Designing an antibody Fv against a streptococcal ABC transporter protein

The target is an ABC transporter ATP-binding protein from Streptococcus dysgalactiae, possibly a single domain of it.

Target sequence: MSGLDNLLYFGKLKKLKNNKLKCIELLKEVDLYHARNQKFGDYSLGMKQRLGIALALMNNPKFLILDEPFNGIDPEGVVDLRNSILRLNQAEGLTIIISSHILSDLYKICNRFLFLNKQTIIADIFKDELKNNISSTESIEDFYLSIIK

Starting design: VH: DVQLQESGPSLVKPSQTLSLTCSVTGDSIYSNLWSWIRKFPGNRLEYMGYVSDFGNTYYNPSLKSRISITRDTSKNQYYLDLNSVTTEDTATYYCANRLARYWGQGTLVTVSA VL: DIVLTQSPATLSVTPGNSVSLSCRASQSVSTFLHWYQQKSHESPRLLIKFADMLESGIPSRFSGSGSGTDFTLSINSVETEDFGMYFCQQSYNFPTTFGGGTKLEIK

This is the structural model for those sequences.
């Protein structure tokens, strides 16, 4: 079952208007159109993750939540996934909430950071303000450790 | 139907701040990305940046810290502030949304002493 | 920034004839290339998204093709209402950028 066949199947279940056209657009939005006829089993983990994002976009959501989206993906796939996330946010206006234990990767692409401890938001800070709280000898990880005590 | 209308001064002096308002009327489209684009003399287009309904912003690096895009959801408006303008900022300014599918009429702003 | 080079700068055509407009990117933009039309005293209008997908409400005489670095907008049997400026735009990398435009004018 190809990547396109996967989208068409779920599009039918969701009764999408103009299903094939929408599925092609979704593949283009996540930069998978070139692999539309490739079997899903032959997709890299990064490609499978981008197809999952395409599925999540079928009903035109206002925001997207990604839980550890980079985990297990090779370096080339991480770059492709990161670029797709940025593109969806910057060009399509999609709000994207990303969790990751690797804060430096989040810092590359996010503009707002929510730090959690004990089921509570302990900091909610924009990137520019976060830069002001990080000294030249300090990492984001060091900052986080300083606020959770 | 979504409609976008720019308003603000047509003449700004060098070193001042260019301030424009975009008024949005009609039904909202799927995307809430509100952007500013300008067209220079000679038909060169430059994407300036956006603000979203969640407050996320992005600014073209070419404008660096000179640009600020803000919104007031109670007035259904969003705004452009461009600091420290020069004559090279003379352009027609458009508000637009989502990949510039919907554009305002544009407003010519001349920067001149 | 990704530079988009449009050619020709000006294209004179007799209504009824077909034309092709070129857009070349300085690096691959995959299929993230869009075409806009701007008539005199009007705002730009989206014609084609993602290289070849016709926007709703746009006449079928417009079509797009290409991927990577070389893209073409085709107009089959140009009508008098088609004269104006045509811009390509890439959304592959931010900041999104536009080509310098092609002016389509009556011969």
């Amino acid at each position: 079952m190809s990547g396109l066949d996967n989208l068409l199947y779920f599009g039918k279940l969701k009764k999408l208007k103009n299903n094939k056209l929408k599925c092609i657009e979704l593949l283009k939005e996540v930069d998978l159109y070139h692999a539309r006829n490739q079997k899903f089993g032959d997709y890299s983990l990064g490609m499978k993750q981008r197809l999952g994002i395409a599925l999540a976009l079928m009903n035109n959501p206002k925001f997207l939540i990604l839980d550890e989206p980079f985990n297990g993906i090779d370096p080339e796939g991480v770059v492709d996934l990161r670029n797709s996330i940025l593109r969806l946010n910057q060009a399509e206006g999609l709000t994207i909430i990303i969790s990751s234990h690797i804060l430096s990767d989040l810092y590359k692409i996010c503009n707002r950071f929510l730090f959690l401890n004990k089921q509570t938001i302990i900091a909610d800070i924009f990137k520019d303000e976060l830069k002001n709280n990080i000294s030249s000898t300090e990492s984001i990880e060091d900052f986080y450790l300083s606020i959770i005590k | 139907d979504v409609q976008l209308q720019e308003s603000g001064p047509s003449l700004v002096k060098p070193s001042q701040t260019l301030s424009l308002t975009c008024s949005v009327t009609g039904d909202s489209i799927y995307s809430n990305l509100w952007s500013w684009i300008r067209k220079f003399p000679g038909n060169r287009l430059e994407y300036m940046g956006y603000v979203s309904d969640f407050g996320n912003t992005y600014y073209n690096p070419s404008l660096k810290s000179r640009i600020s895009i803000t919104r007031d959801t109670s007035k259904n408006q969003y705004y452009l502030d461009l600091n420290s303008v020069t004559t090279e900022d003379t352009a027609t300014y458009y508000c637009a949304n989502r990949l510039a599918r919907y554009w305002g009429q544009g407003t010519l702003v001349t920067v001149s002493a | 920034d990704i530079v988009l080079t449009q050619s020709p700068a000006t294209l004179s055509v007799t209504p009824g004839n077909s034309v092709s407009l070129s857009c070349r990117a300085s690096q691959s933009v995959s299929t993230f290339l869009h075409w806009y039309q701007q008539k005199s005293h009007e705002s730009p209008r989206l014609l084609i998204k993602f290289a070849d997908m016709l926007e709703s409400g746009i006449p079928s005489r417009f079509s797009g093709s290409g991927s990577g670095t070389d893209f073409t907008l085709s107009i089959n049997s140009v009508e008098t209402e088609d004269f104006g400026m045509y811009f390509c735009q890439q959304s592959y990398n931010f900041p999104t950028t536009f080509g310098g435009g092609t002016k389509l004018e009556i011969k």

However plausible, the structures and binding effects described here are computed, not measured. H: and L: mark the antibody's heavy and light chains, each numbered sequentially; residues without a prefix are the target's.

The light chain sits against a target helix. L:K49 and L:D52 form salt bridges with E25 and K28 respectively, while L:F50 and L:M53 cover the stretch from L21 to E29. L:S30 and L:F32 reach loop residue D31, L:Y92 meets R87, and L:F94 rests on Q90. In the heavy chain, H:R98 pairs with E92, H:Y50 touches Q90, H:L33 covers G93, and H:F54 lies against strand residue T95.

Trial 1. Problem: What follows from H:L33V in CDR-H1 with L:S30N and L:F32H in CDR-L1? Solution: The design is predicted to bind better and becomes the running best, carrying all three edits forward. Where phenylalanine only packed, L:H32 hydrogen-bonds to D31, R87 and the K28 backbone. L:N30 adds packing against D31, and H:V33 still covers G93. A polar ring plausibly suits this charged patch, though no edit is tested alone.

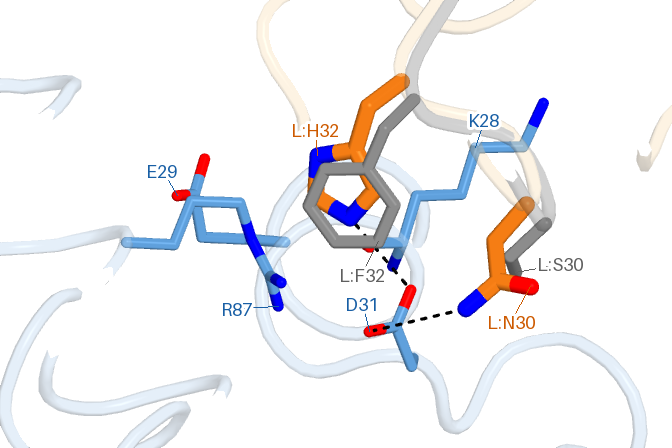
L:F32H and L:S30N beside K28, E29, D31 and R87, with old side chains gray, new ones orange and target residues blue. Dashes in these pictures mark polar contacts in a single prediction; a bond that most other predictions lack is treated as absent in the text.

Trial 2. Problem: How do H:S31Q in CDR-H1, L:H32W and L:Y92Q in CDR-L3 fare? Solution: They underperform badly in silico, and the running best stands. No reliable pose emerges. Tryptophan may be too bulky for histidine's place between D31 and R87, and glutamine removes a ring that lay against R87.

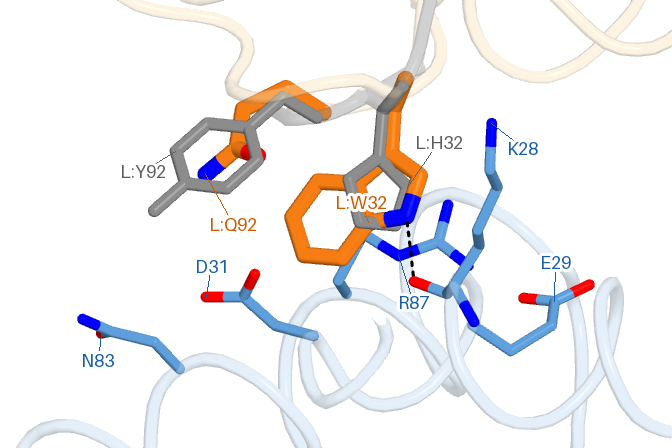
L:H32W and L:Y92Q near K28, D31, N83 and R87.

Trial 3. Problem: What about H:D53G in CDR-H2, H:R98K in CDR-H3 and L:F50R in CDR-L2? Solution: Predicted binding is far weaker, so the edits are dropped. The antibody cannot be placed with confidence. Glycine cannot keep the salt bridge from H:D53 to K62, and arginine replaces a ring spanning E25, K28 and E29 with a charge that K28 might repel.

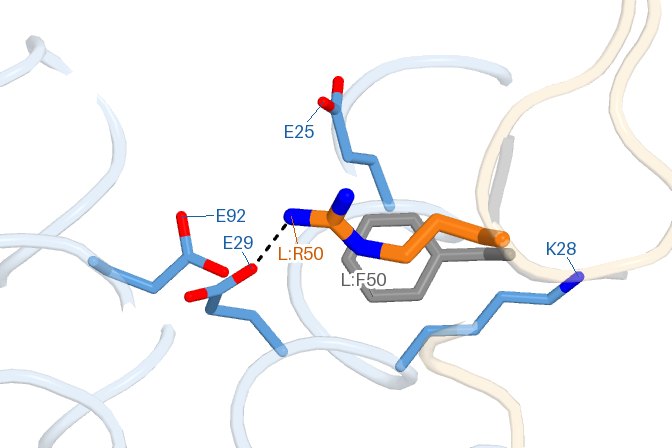
L:F50R with E25, K28, E29 and E92.

Trial 4. Problem: Do the CDR-H2 edits H:F54T and H:Y58L, with L:N30S, help or hurt? Solution: They are expected to make little difference and are not kept. H:T54 gives up K62 but still touches F63 and hydrogen-bonds to T95. H:L58 retains Q90 while losing tyrosine's hydrogen bond to N89, and L:S30 still bonds to D31. These positions appear tolerant.

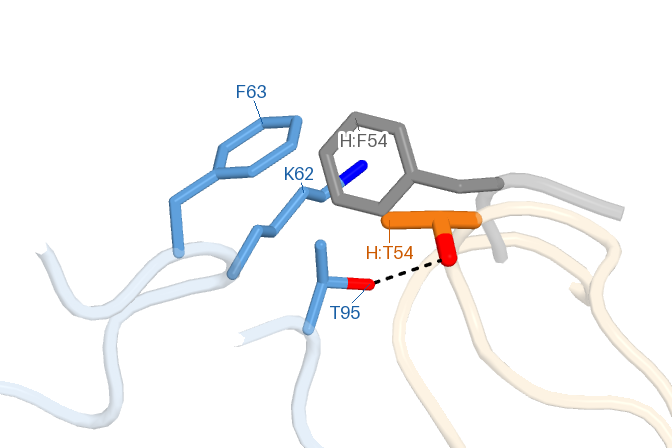
H:F54T beside K62, F63 and T95.

Trial 5. Problem: What happens with H:S31T, H:D53Y and, in CDR-L3, L:F94Y? Solution: The variant is predicted to bind worse and is set aside. H:Y53 trades a salt bridge with K62 for simple packing, which may account for the decline. L:Y94 keeps Q90 but loses A91, and H:T31 only grazes K62, as serine did.

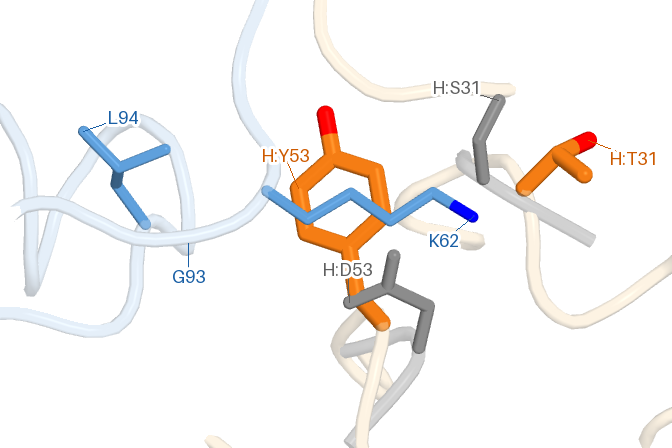
H:D53Y and H:S31T near K62, G93 and L94.

Trial 6. Problem: How does a design with H:R98K, L:H32E and the CDR-L3 edit L:S91Q compare? Solution: By the model it is far less likely to bind, and it is discarded. Its placement is uncertain. Glutamate would bring negative charge close to E29 and D31, and glutamine may crowd a spot where serine just reached R87 and A91.

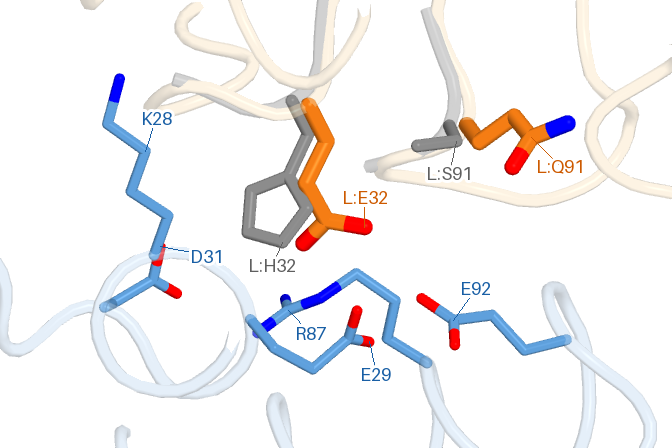
L:H32E and L:S91Q, overlaid on the earlier design's pose, near E29, D31, R87 and E92.

Trial 7. Problem: What do three leucines, H:F54L, H:Y58L and H:R98L, do? Solution: The design performs about the same in silico, leaving the running best in place. H:L54 keeps K62 and T95, H:L58 keeps Q90, and H:L98 lies against E92 without arginine's salt bridge or hydrogen bond. That charge pair seems dispensable, at least in this combination.

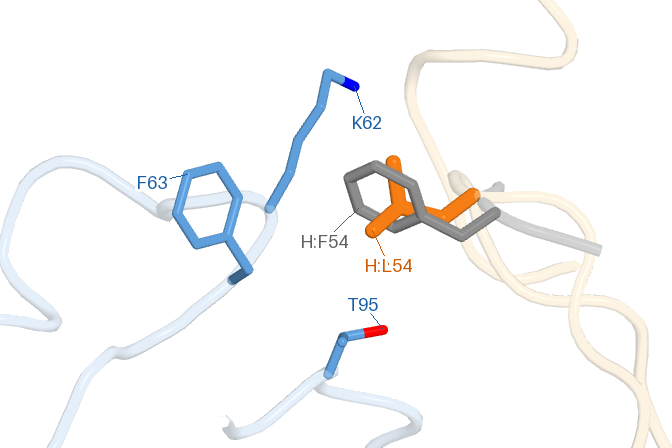
H:F54L with K62, F63 and T95.

Trial 8. Problem: What is the effect of H:S31D, L:D52P in CDR-L2, and L:Y92I? Solution: The set is expected to hurt greatly and is not adopted. There is no dependable structure to inspect. Proline removes the charge that paired with K28 and may distort the loop, while isoleucine may cover R87 less well than a flat ring.

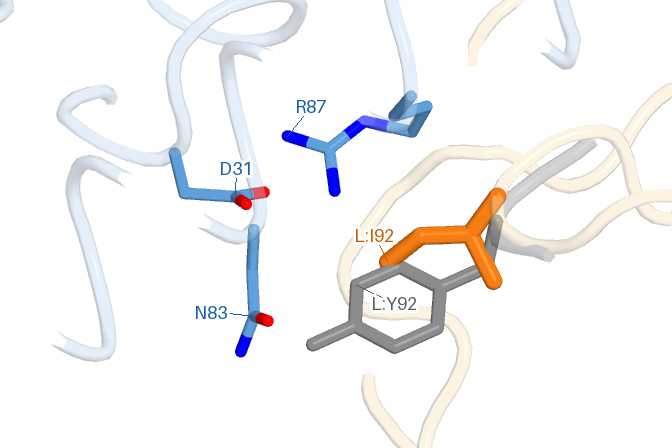
L:Y92I, overlaid on the earlier design's pose, near D31, N83 and R87.

Trial 9. Problem: How does the framework edit L:K49Y fare with L:M53W in CDR-L2 and L:Y92Q? Solution: The variant is predicted to bind far worse, so the running best holds. The model settles on no clear arrangement. Tyrosine cannot reproduce lysine's salt bridge to E25, and rigid tryptophan may fit the helix less well than flexible methionine. The L:Y92 ring is also missing again.

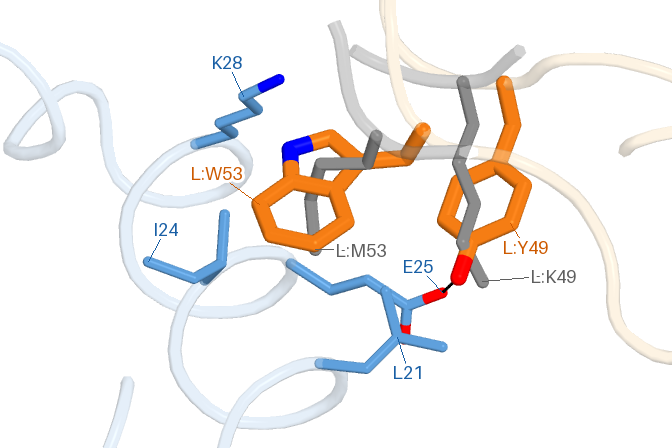
L:M53W and L:K49Y beside L21, I24, E25 and K28.

Trial 10. Problem: What results from H:Y58N, L:N30K and L:F94E? Solution: This combination underperforms in silico and is dropped. H:N58 hydrogen-bonds to the Q90 backbone instead of N89. L:K30 touches D31 but, despite its opposite charge, forms no salt bridge and loses the hydrogen bond. L:E94 keeps only Q90. The lost bond to D31, or a charge replacing the ring beside Q90, could be responsible.

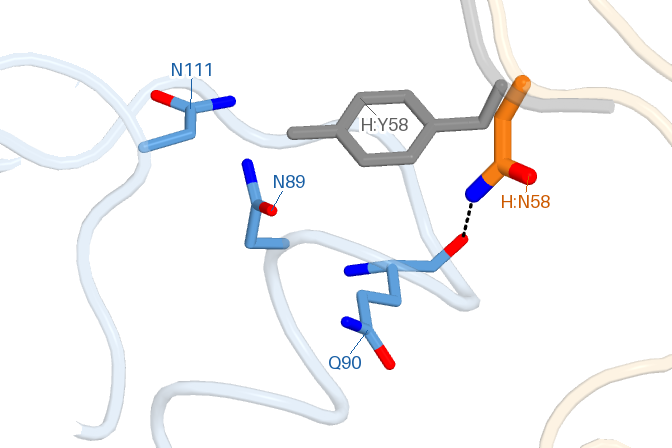
H:Y58N with N89, Q90 and N111.

Trial 11. Problem: Where do H:V33I, H:D53E and L:M53F lead? Solution: The design is predicted to bind much more weakly and is not kept. L:F53 reaches L21 and I24 but loses methionine's contacts with E25 and K28, and L:H32 loses its bond to the K28 backbone. H:E53 keeps the negative charge but not the K62 salt bridge, while H:I33 still covers G93. Length and shape appear to matter even when the chemistry is similar.

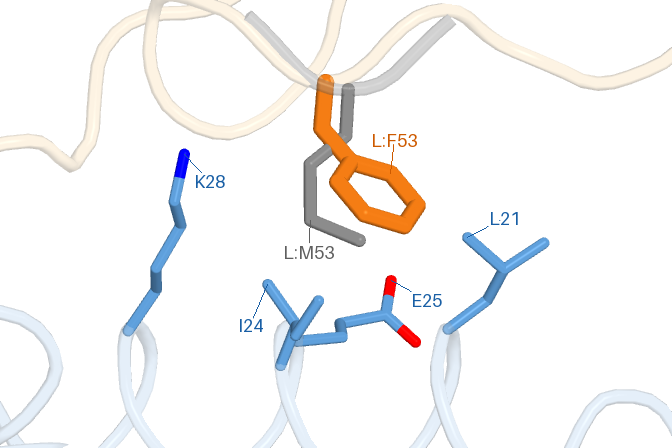
L:M53F near L21, I24, E25 and K28.

Trial 12. Problem: What do H:I29V and H:Y30S in CDR-H1, plus L:T31V in CDR-L1, bring? Solution: Predicted binding is about level, and the running best stays. Neither new heavy-chain residue holds a steady contact, and the old ones offered only a glancing touch on K62. L:V31 sits more fully against K28 than threonine did, without evident net benefit.

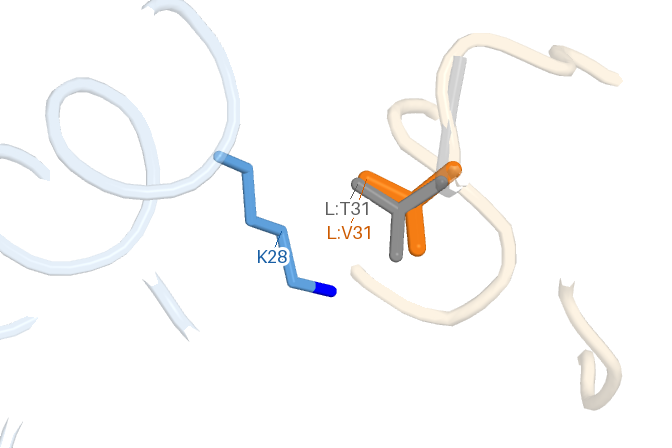
L:T31V beside K28.

Trial 13. Problem: How do H:S52N in CDR-H2, H:L99K in CDR-H3 and L:T96L in CDR-L3 perform? Solution: The design outperforms the running best in silico and replaces it, with all three edits kept. Serine scarcely reached G93, whereas the longer H:N52 hydrogen-bonds to its backbone and to T95. L:L96 gains a nonpolar contact with A91, and H:R98 shifts its hydrogen bond from the E92 backbone to that of A91. H:K99 has no lasting contact. The new contacts plausibly explain the gain, though their shares are unknown.

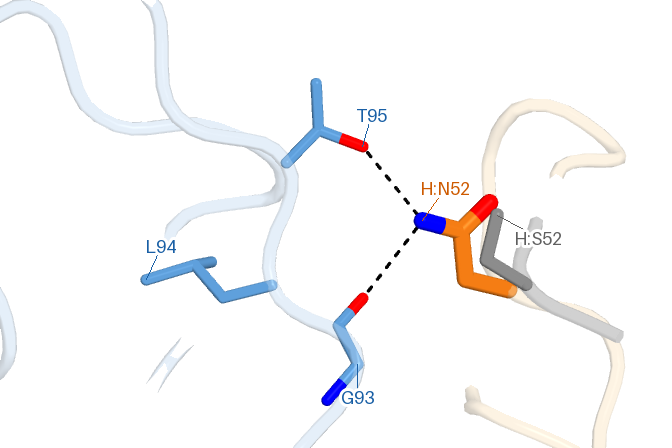
H:S52N with G93, L94 and T95.

Trial 14. Problem: What comes of H:D53N, L:N30S and L:H32Y? Solution: By the model, binding is about as likely as before, so the edits are not carried forward. L:Y32 hydrogen-bonds to the target backbone around K28 and still lies against E29 and R87, while L:S30 keeps a bond to D31. In the running best H:D53 merely rests against K62, and asparagine does the same.

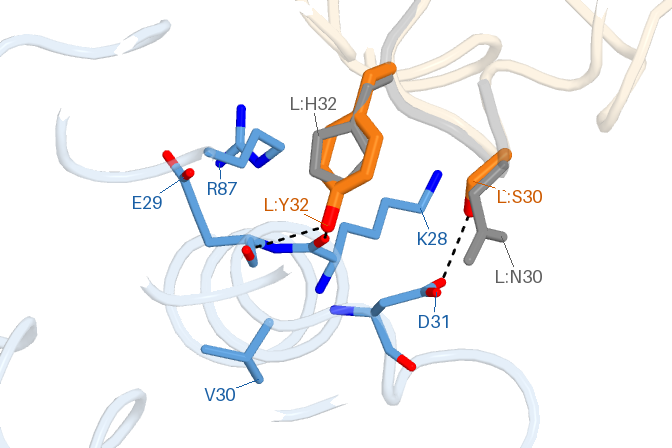
L:H32Y and L:N30S near K28, E29, D31 and R87.

The best design overall comes from trial 13 and is predicted to bind better than the start. It carries H:L33V, H:S52N, H:L99K, L:S30N, L:F32H and L:T96L.

Final design: VH: DVQLQESGPSLVKPSQTLSLTCSVTGDSIYSNVWSWIRKFPGNRLEYMGYVNDFGNTYYNPSLKSRISITRDTSKNQYYLDLNSVTTEDTATYYCANRKARYWGQGTLVTVSA VL: DIVLTQSPATLSVTPGNSVSLSCRASQSVNTHLHWYQQKSHESPRLLIKFADMLESGIPSRFSGSGSGTDFTLSINSVETEDFGMYFCQQSYNFPLTFGGGTKLEIK

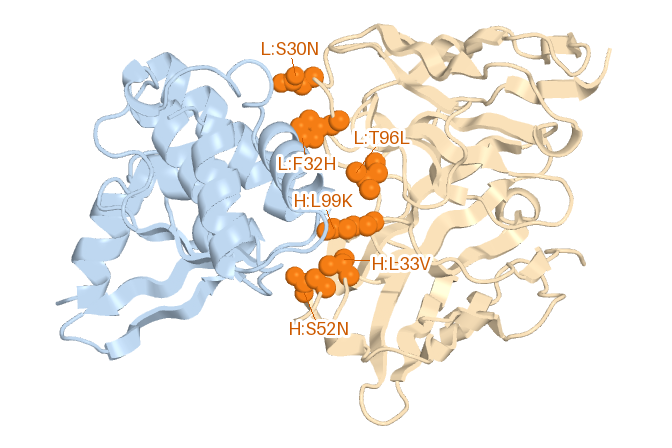
The whole final complex, with the target pale blue, the binder pale orange and side chains that differ from the start as orange spheres.

Because the edits come in groups, the preferences at single positions are inferences. The predictions favor a hydrogen-bonding ring, histidine or tyrosine, at L:32 and asparagine or serine at L:30, both facing the D31 patch. They also favor H:N52 reaching G93 and T95, together with nonpolar L:L96 against A91. Along the target helices, they support keeping charged L:K49 and L:D52, flexible L:M53, and the rings of L:F50, L:Y92 and L:F94. A short aspartate or asparagine suits H:53 beside K62, while H:54, H:58 and H:98 accept leucine. The predictions argue against combinations that put tryptophan or glutamate at L:32, place an aromatic ring at L:53, remove the L:Y92 ring, or break the salt bridges to E25 and K28.